# Redesigning a minibinder against an MGMT family protein

The target, an MGMT family protein from Corynebacterium pygosceleis: MRRLRRASASIPEGMWASYGDVGAAIGTGARAVGTMLATGAGFTGAHRILRADGTVSEGFRWADDGDDRDPRSLLVAEGVVFTGAGRAARICRMEVDELRALISAPSPPG

The starting minibinder, 91 residues long: MSREEVKEALRKFVNKYFDWAIRKYGEQRKELEKARKIALKAIEETKLPDPFVAVVYKLKEIIYSSKDEKLKEALKAVILALLYEIGRLNR

Co-folded model of the target and the binder:
């Protein structure tokens, strides 16, 4: 859970990552990432974790049941470009080694 | 950090890591100098919330359009270094 919270919080506004790439970066699989996001709390940037094809997961839910923000609209406001077929652009995608670099960086005081 | 402080830090990192890349990938110097100029211009012109992301987008555009494997290797290394610095600043 802490590794996933760090990973999701590390994805910058304007970028996205797949469930599989997040899993690879924290040492687990895409399914486990999806389950942890669905059952856990305290995730910043959960809407920046998408299916590998660049689409929002059909099972996506905010941790707060009262939160009805549209994840795709948030991504657009953050600068993510959606291409034909409604897929988040590859140019905006975090690669696994990029995620690892962000996660391994020391945390400065707040 | 203010937006201008972020941009100042980013200019320093871009120059630092392109200086390194040019020393290591000397045969790609001309293309690396062009990429540096594109990155610095992106810092000044970007309206994206995070200027580091604007630089990353521009470098990825070059990577995805290039057939020069050494240039792509150099630019990927610069991207990783910049993302490492953003991680340090944001943690």
């Amino acid at each position: 859970m802490r590794r996933l919270r760090r990973a999701s919080a590390s994805i910058p506004e304007g970028m996205w990552a797949s469930y599989g790439d997040v899993g690879a970066a924290i040492g687990t699989g895409a399914r486990a990432v999806g389950t942890m996001l669905a059952t856990g709390a305290g995730f910043t940037g959960a809407h920046r974790i998408l299916r590998a094809d660049g689409t929002v997961s059909e099972g996506f839910r905010w941790a707060d049941d009262g939160d009805d923000r549209d994840p795709r609209s948030l991504l657009v406001a953050e600068g993510v470009v959606f291409t034909g077929a409604g897929r988040a652009a590859r140019i905006c995608r975090m690669e696994v080694d990029e995620l690892r670099a962000l996660i391994s960086a020391p945390s400065p005081p707040g | 950090m203010s937006r201008e402080e972020v941009k100042e830090a980013l200019r320093k990192f871009v120059n630092k890591y392109f200086d390194w890349a040019i020393r290591k990938y000397g045969e790609q110097r001309k293309e690396l100098e062009k990429a540096r100029k594109i990155a610095l211009k992106a810092i000044e012109e970007t309206k994206l919330p995070d200027p580091f992301v604007a630089v990353v987008y521009k470098l990825k555009e070059i990577i995805y359009s290039s057939k020069d494997e050494k240039l792509k290797e150099a630019l990927k290394a610069v991207i990783l270094a910049l993302l490492y610095e953003i991680g340090r600043l944001n943690r």

The site combines target loops and helices. Binder helix 3 lies against target P12, G14, M15, G79 and the stretch from R90 to R93, and reaches target E98. Binder helix 4 runs along target D97, E98 and L102 toward A105 and P106.

All structures and effects on binding described here are computed, and none has been tested experimentally. Each mutant is built from, and compared with, the best design so far, called the working design.

## The rim of the interface

The first mutant changes N to D at position 15, and its predicted affinity roughly equals that of the working design. Neither the amide nor the acid makes a lasting contact with the target from this spot on helix 1, so the new charge presumably has little to act on. The change is not kept.

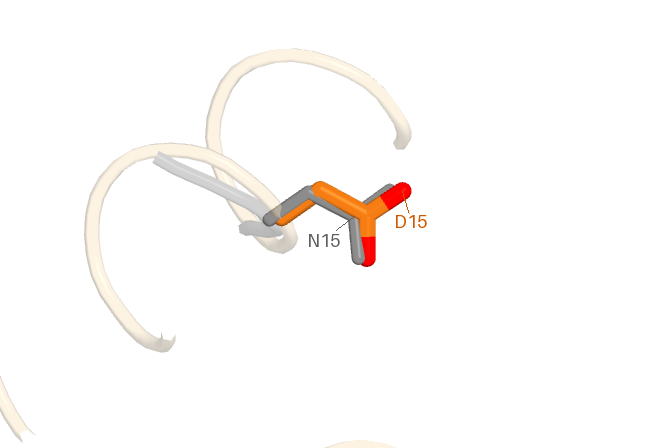
N to D at position 15, with the old side chain gray and the new one orange; target residues, blue in close-ups, are too distant to appear here. Only one of the repeated predictions is pictured each time, with dashes for its possible hydrogen bonds; only those that persist from model to model count as bonds in the text.

If we introduce R to N at position 91, we can expect steady binding. The binder's terminal arginine sits near the like charge of target R6, whereas asparagine rests against target S107. Any repulsion relieved seems to matter little, and the working design stands.

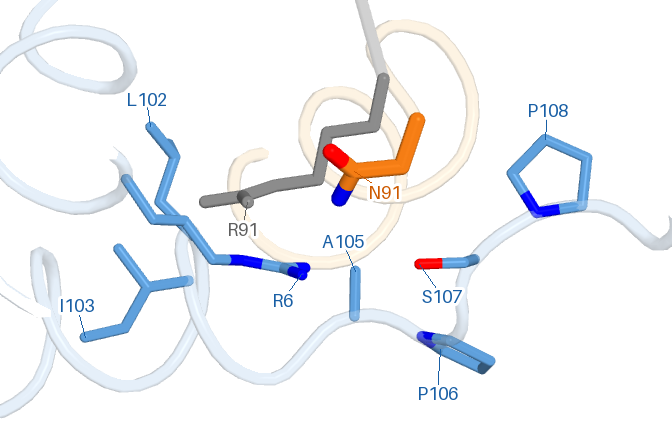
R to N at position 91, near target R6, P106 and S107.

## The contact faces of helices 3 and 4

With E to F at position 61 and Y to D at position 64, the modeled complex seems more loosely bound, and the pair is dropped. On helix 3, phenylalanine meets target I91 as glutamate does. The ring of binder Y64, however, covers target R90 and I91, while the short aspartate only grazes I91. Binder Y57 also loses its contact with target I91, though binder R91 gains a hydrogen bond to the backbone of target I103. Poorer cover of a nonpolar patch is a plausible cause, but neither change is tested alone.

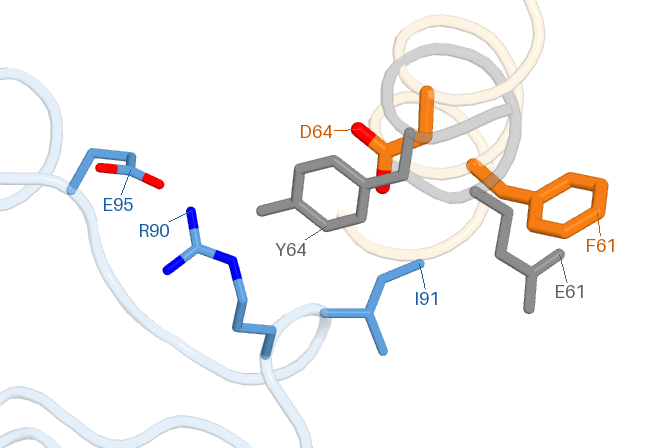
E to F at position 61 and Y to D at position 64, beside target R90, I91 and E95.

When L to N at position 80 and L to F at position 89 are evaluated for binding, the computed verdict is neutral. Binder L80 lies against target D97 and E98, and asparagine trades that packing for a hydrogen bond to D97, apparently an even exchange on this acidic surface. Position 89, also on helix 4, has no regular partner with either residue. Neither change is kept.

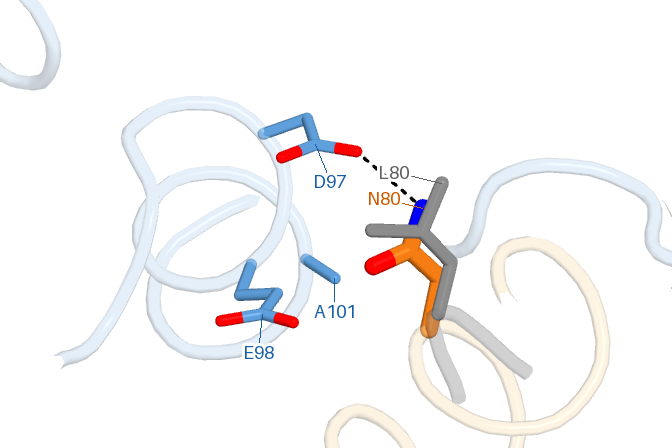
L to N at position 80, beside target D97, E98 and A101.

Assuming the binder acquires Y to F at position 57 and Y to H at position 84, the complex is predicted to be less stable, so both are discarded. Binder Y57 hydrogen-bonds to the backbone of target G14 and G79. Phenylalanine, lacking the hydroxyl, loses those bonds, although it keeps target I91 and C92 and adds M15. At position 84, histidine keeps target P106 and exchanges A105 for A101. The missing hydrogen bonds may explain the decline, but the histidine could share the blame.

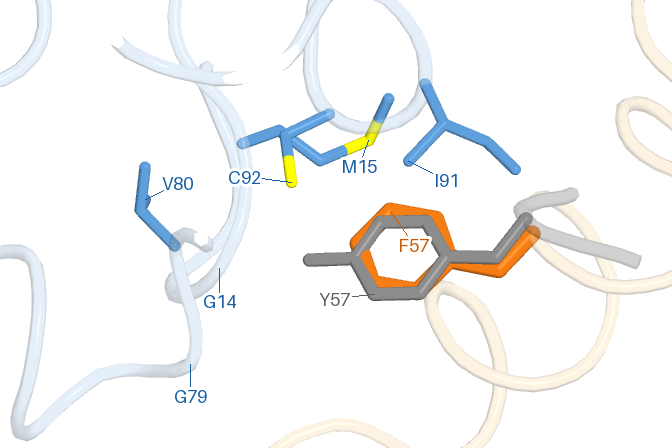
Y to F at position 57, among target G14, M15, G79, I91 and C92.

The prediction for K to A at position 60 with Y to L at position 84 is sharply reduced affinity. Binder K60 lies along target I91, hydrogen-bonds to the backbone of target R93 and forms a salt bridge with target E98, while binder Y84 covers target A105 and P106. The mutant cannot be placed reliably on the target and is dropped. Alanine has neither the reach nor the charge of lysine, a likely cause, though the lost ring may also matter.

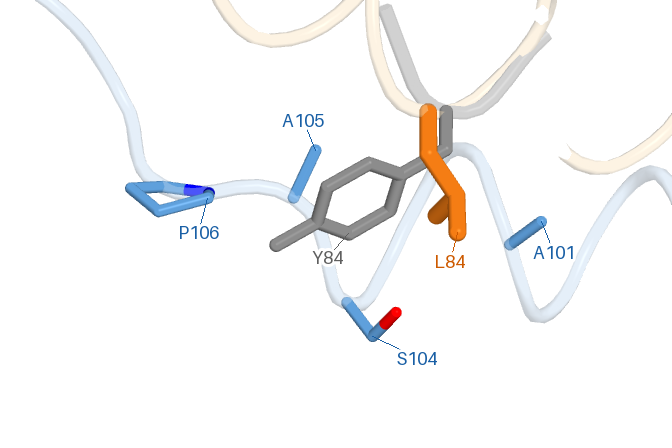
Y to L at position 84, overlaid on the earlier design's pose near target A101, A105 and P106.

The predicted affinity conferred by K to R at position 60 and R to K at position 91 about matches that of the working design. Arginine, also long and positive, preserves the contacts of binder K60 and adds a hydrogen bond to the backbone of target I91. The new terminal lysine finds no lasting partner, and packing along helix 4 shifts. Position 60 thus appears to accept either basic residue. The working design stays as it is.

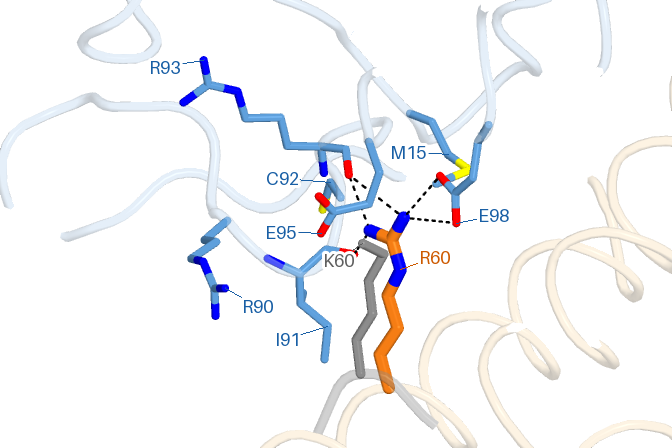
K to R at position 60, with target I91, R93 and E98.

If we introduce V to I at position 56 and A to G at position 74, we can expect tighter binding, and this mutant becomes the working design. The local contacts do not explain why. On helix 3, valine sits against target M15, which isoleucine only brushes, and position 74 on helix 4 engages the target in neither form. Nearby, binder K76 gains salt bridges to target E95 and D97 and packing against E98. The helices may settle differently, but the gain cannot be assigned to either change.

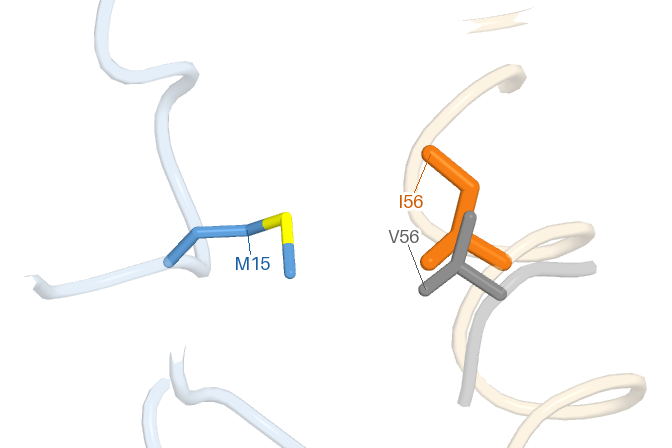
V to I at position 56, next to target M15.

## The helices and their flanking loops

With P to Y at position 49 and K to Q at position 60, the modeled complex seems far more loosely bound, and the pair is rejected. In the working design, binder loop residue P49 touches target E13 and E78, and binder K60 retains its salt bridge to target E98. No dependable bound arrangement emerges for the mutant. Uncharged glutamine cannot form that bridge, which may be decisive, although a bulky tyrosine in the loop could also interfere.

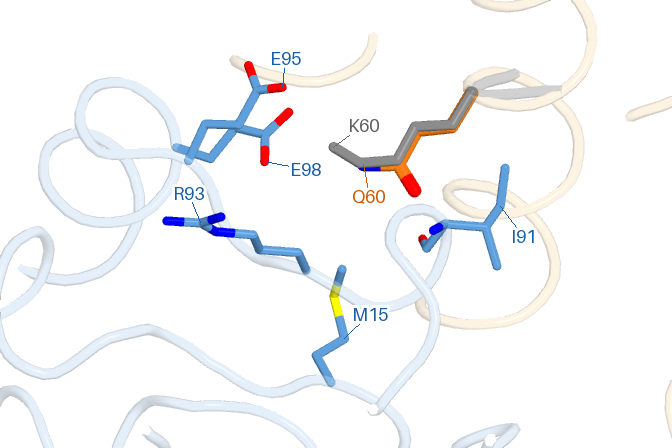
K to Q at position 60, overlaid on the earlier design's pose near target I91, R93 and E98.

Evaluating I to E at position 86 together with R to Y at position 91 gives a neutral prediction, and neither is kept. Position 86 on helix 4 moves its contact from target L102 to P12. The terminal tyrosine gives up both the arginine's closeness to target R6 and its hydrogen bond to the backbone of target S104. Binder K76 also loses its new contacts at no evident net cost, suggesting that they are dispensable.

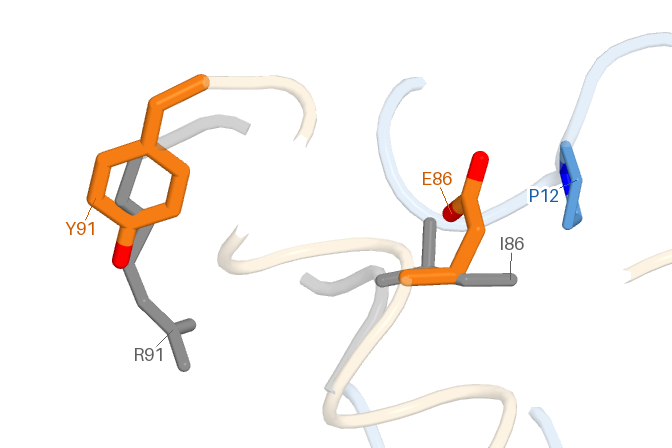
I to E at position 86 and R to Y at position 91, with target P12 and the old binder overlaid on the new pose.

Should the binder acquire Y to F at position 17 and E to K at position 61, the complex is expected to be about as stable as before. Position 17 on helix 1 loses its contact with target P108. At position 61, lysine leans on target I91 just as glutamate does, so this contact probably relies on the side chain's hydrocarbon stem more than its charge. Neither change is carried forward.

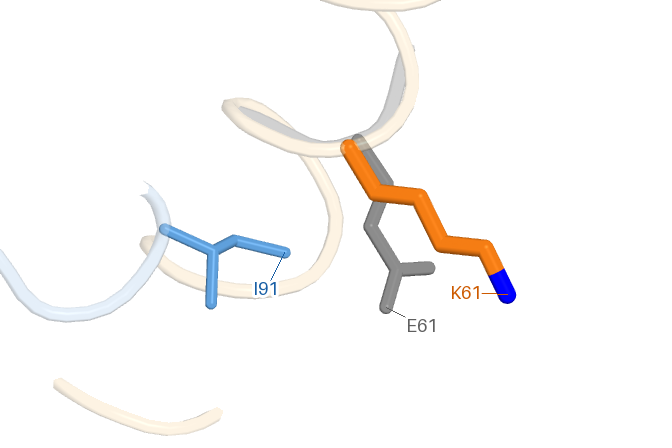
E to K at position 61, against target I91.

For D to S at position 50 with I to Q at position 56, the forecast is a large loss of affinity, and both are discarded. Binder loop residue D50 skims target P12 and E13, and serine skims only E13. Glutamine at position 56 lightly touches target M94 as well as M15, and binder K76 again loses its contacts. These shifts hardly account for so large an effect. A polar amide may suit the methionines poorly, or the aspartate may help shape the binder's loop.

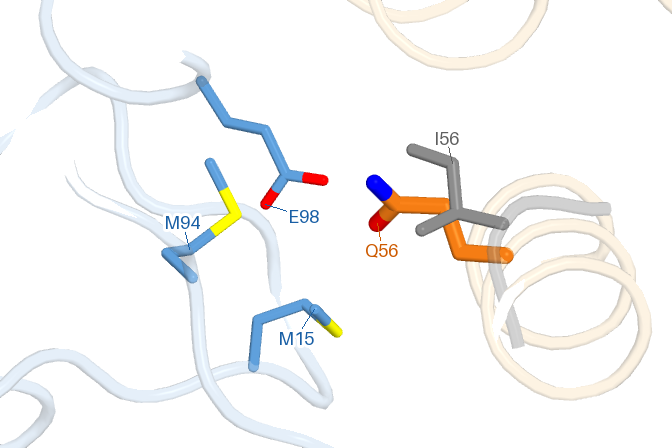
I to Q at position 56, near target M15, M94 and E98.

## The target surface from R90 to E98

The predicted affinity conferred by Y to E at position 64 and L to K at position 83 trails far behind that of the working design, which stands. Binder Y64 covers target R90 and I91, and binder L83, on helix 4, nestles against target M94 and E98. The mutant has no trustworthy placement from which to read new contacts. Both changes put a charge where a largely nonpolar side chain packs, and either could be responsible.

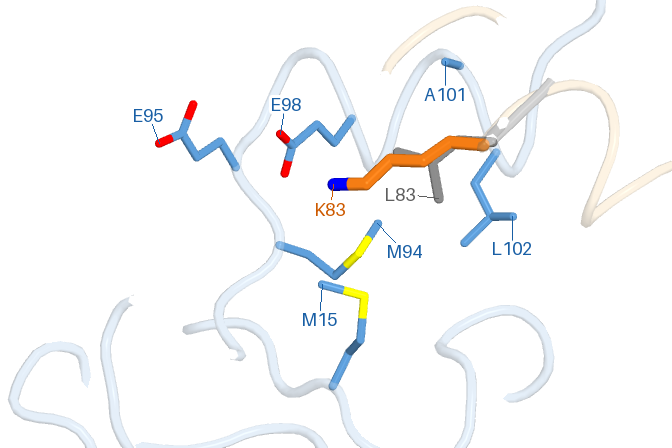
L to K at position 83, overlaid on the earlier design's pose among target M94, E98 and L102.

If we introduce L to D at position 83 alone, we can expect much looser binding. Again the model finds no convincing way to seat the binder, and here a single change is the cause. Aspartate probably fails twice over, by removing nonpolar contact with target M94 and by bringing a negative charge toward target E98. Leucine stays.

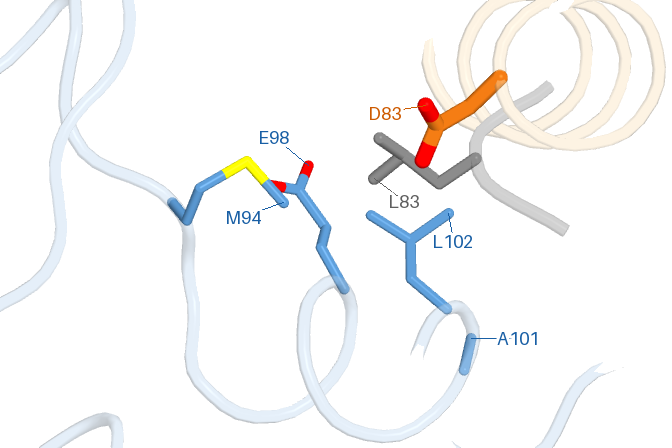
L to D at position 83, with target M94, E98, A101 and L102.

With Y to D at position 64 and A to T at position 81, the modeled complex seems more loosely bound, and neither is kept. Aspartate again leaves target R90 and scarcely reaches I91, while threonine on helix 4 loses the alanine's contact with target P109. Among other shifts, binder K60 loses its hydrogen bond to target R93, and binder V53 parts from target P12. Every mutant with an acid at position 64 fares worse, which points to a role for the ring, though each carries a second change.

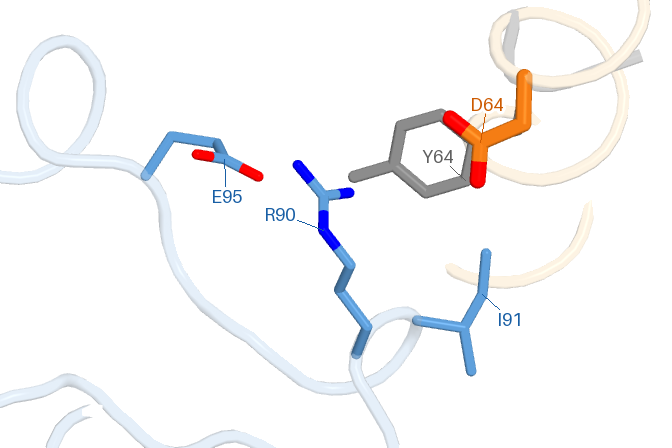
Y to D at position 64, beside target R90, I91 and E95.

## Around the target loops at G14, G79 and R93

When Y to R at position 57 is evaluated for binding, the computed verdict is favorable, and the change enters the working design. Arginine preserves the hydrogen bonds to the backbone of target G14 and G79, keeps target C92 and trades I91 for M15. Its flexible chain and donor-rich tip may fit backbone carbonyls better than a single hydroxyl on a rigid ring. The gain comes even though binder K76 loses its salt bridges and binder P49 eases away from target E78.

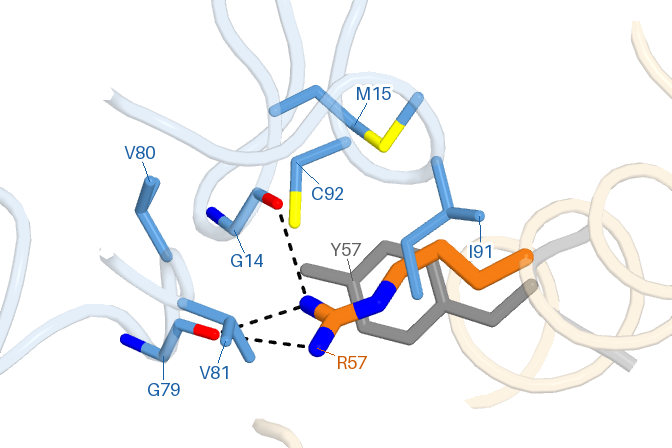
Y to R at position 57, among target G14, M15, G79 and C92.

Assuming the binder acquires K to Q at position 60 and E to Y at position 61, the complex is predicted to be much less stable, so both are dropped. The original residues both touch target I91, and the lysine also holds target R93 and E98. How the mutant would sit is uncertain. Position 61 has tolerated a charge reversal, so suspicion falls mainly on the lost lysine, without clearing the tyrosine.

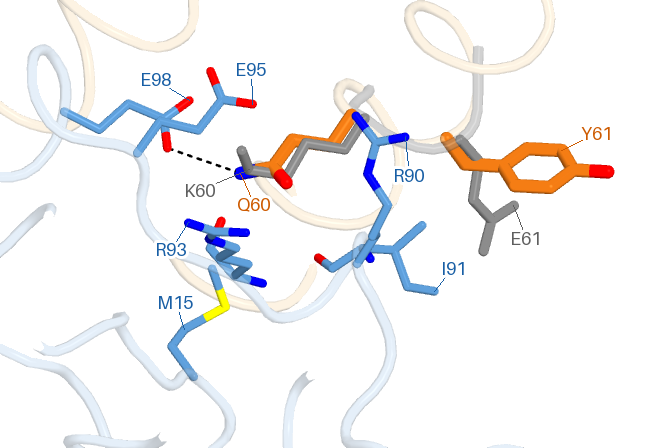
K to Q at position 60 and E to Y at position 61, near target I91, R93 and E98.

The prediction for K to F at position 60 alone is greatly reduced affinity, and lysine is retained. No well-defined complex emerges. A phenyl ring could in principle pack against target I91, but it offers no hydrogen bond to target R93 and no charge for target E98. Read alongside the alanine, glutamine and arginine mutants, this suggests that the position needs a long, positive side chain.

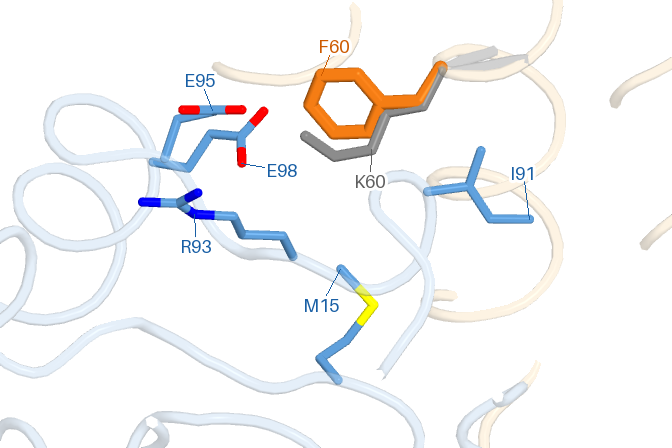
K to F at position 60, overlaid on the earlier design's pose near target I91, R93 and E98.

The predicted affinity conferred by P to S at position 49 and I to K at position 86 exceeds that of the working design, and both are kept. Proline by now only grazes target E13 and E78, whereas serine hydrogen-bonds to E13. Lysine retains the isoleucine's contact with target L102 and also reaches P12, presumably through its longer stem. The hydrogen bond, the wider packing or both may supply the gain.

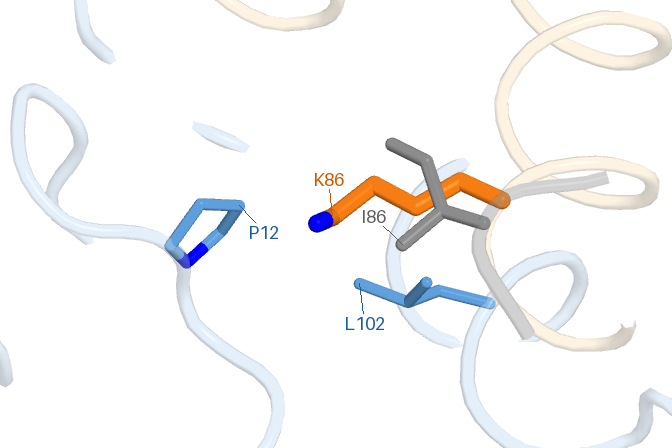
I to K at position 86, with target P12 and L102.

## The whole interface

This last mutant is the best design overall, and it is predicted to bind far better than the start. It carries P to S at position 49, V to I at position 56, Y to R at position 57, A to G at position 74 and I to K at position 86.

The final sequence: MSREEVKEALRKFVNKYFDWAIRKYGEQRKELEKARKIALKAIEETKLSDPFVAVIRKLKEIIYSSKDEKLKEGLKAVILALLYEKGRLNR

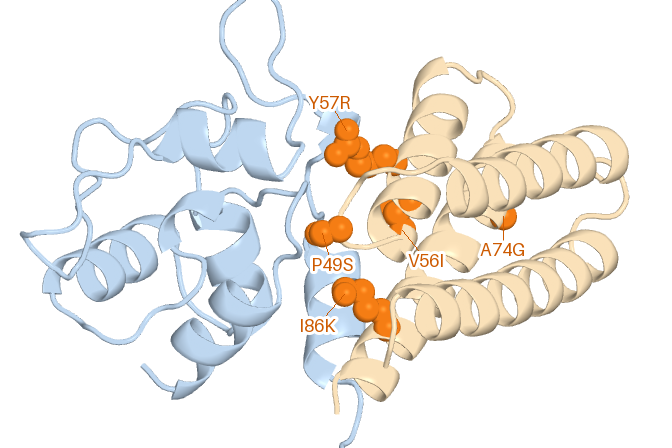
The final complex, with the target pale blue, the binder pale orange and the side chains that differ from the start as orange spheres.

On binder helix 3, the predictions favor lysine or arginine at position 60, reaching target E98 and the backbone of R93. At position 57 they favor a hydrogen-bond donor for the backbone of target G14 and G79, with arginine ahead of tyrosine. Around these polar contacts they favor nonpolar packing: leucine at position 83 against target M94 and E98, and probably tyrosine at position 64 over target R90 and I91. Binder V53, I79 and Y84 extend that packing, although their individual importance is untested.

Serine at position 49 with lysine at 86, and isoleucine at 56 with glycine at 74, are supported only as pairs. Binder positions 15, 17, 80, 89 and 91 appear tolerant of the changes tried, and position 61 accepts either charge. The predictions argue most clearly against removing the positive charge at position 60 or placing a charge, particularly aspartate, at position 83. More tentatively, they disfavor an acid at position 64, a polar residue at position 56 and the loss of hydrogen bonding at position 57.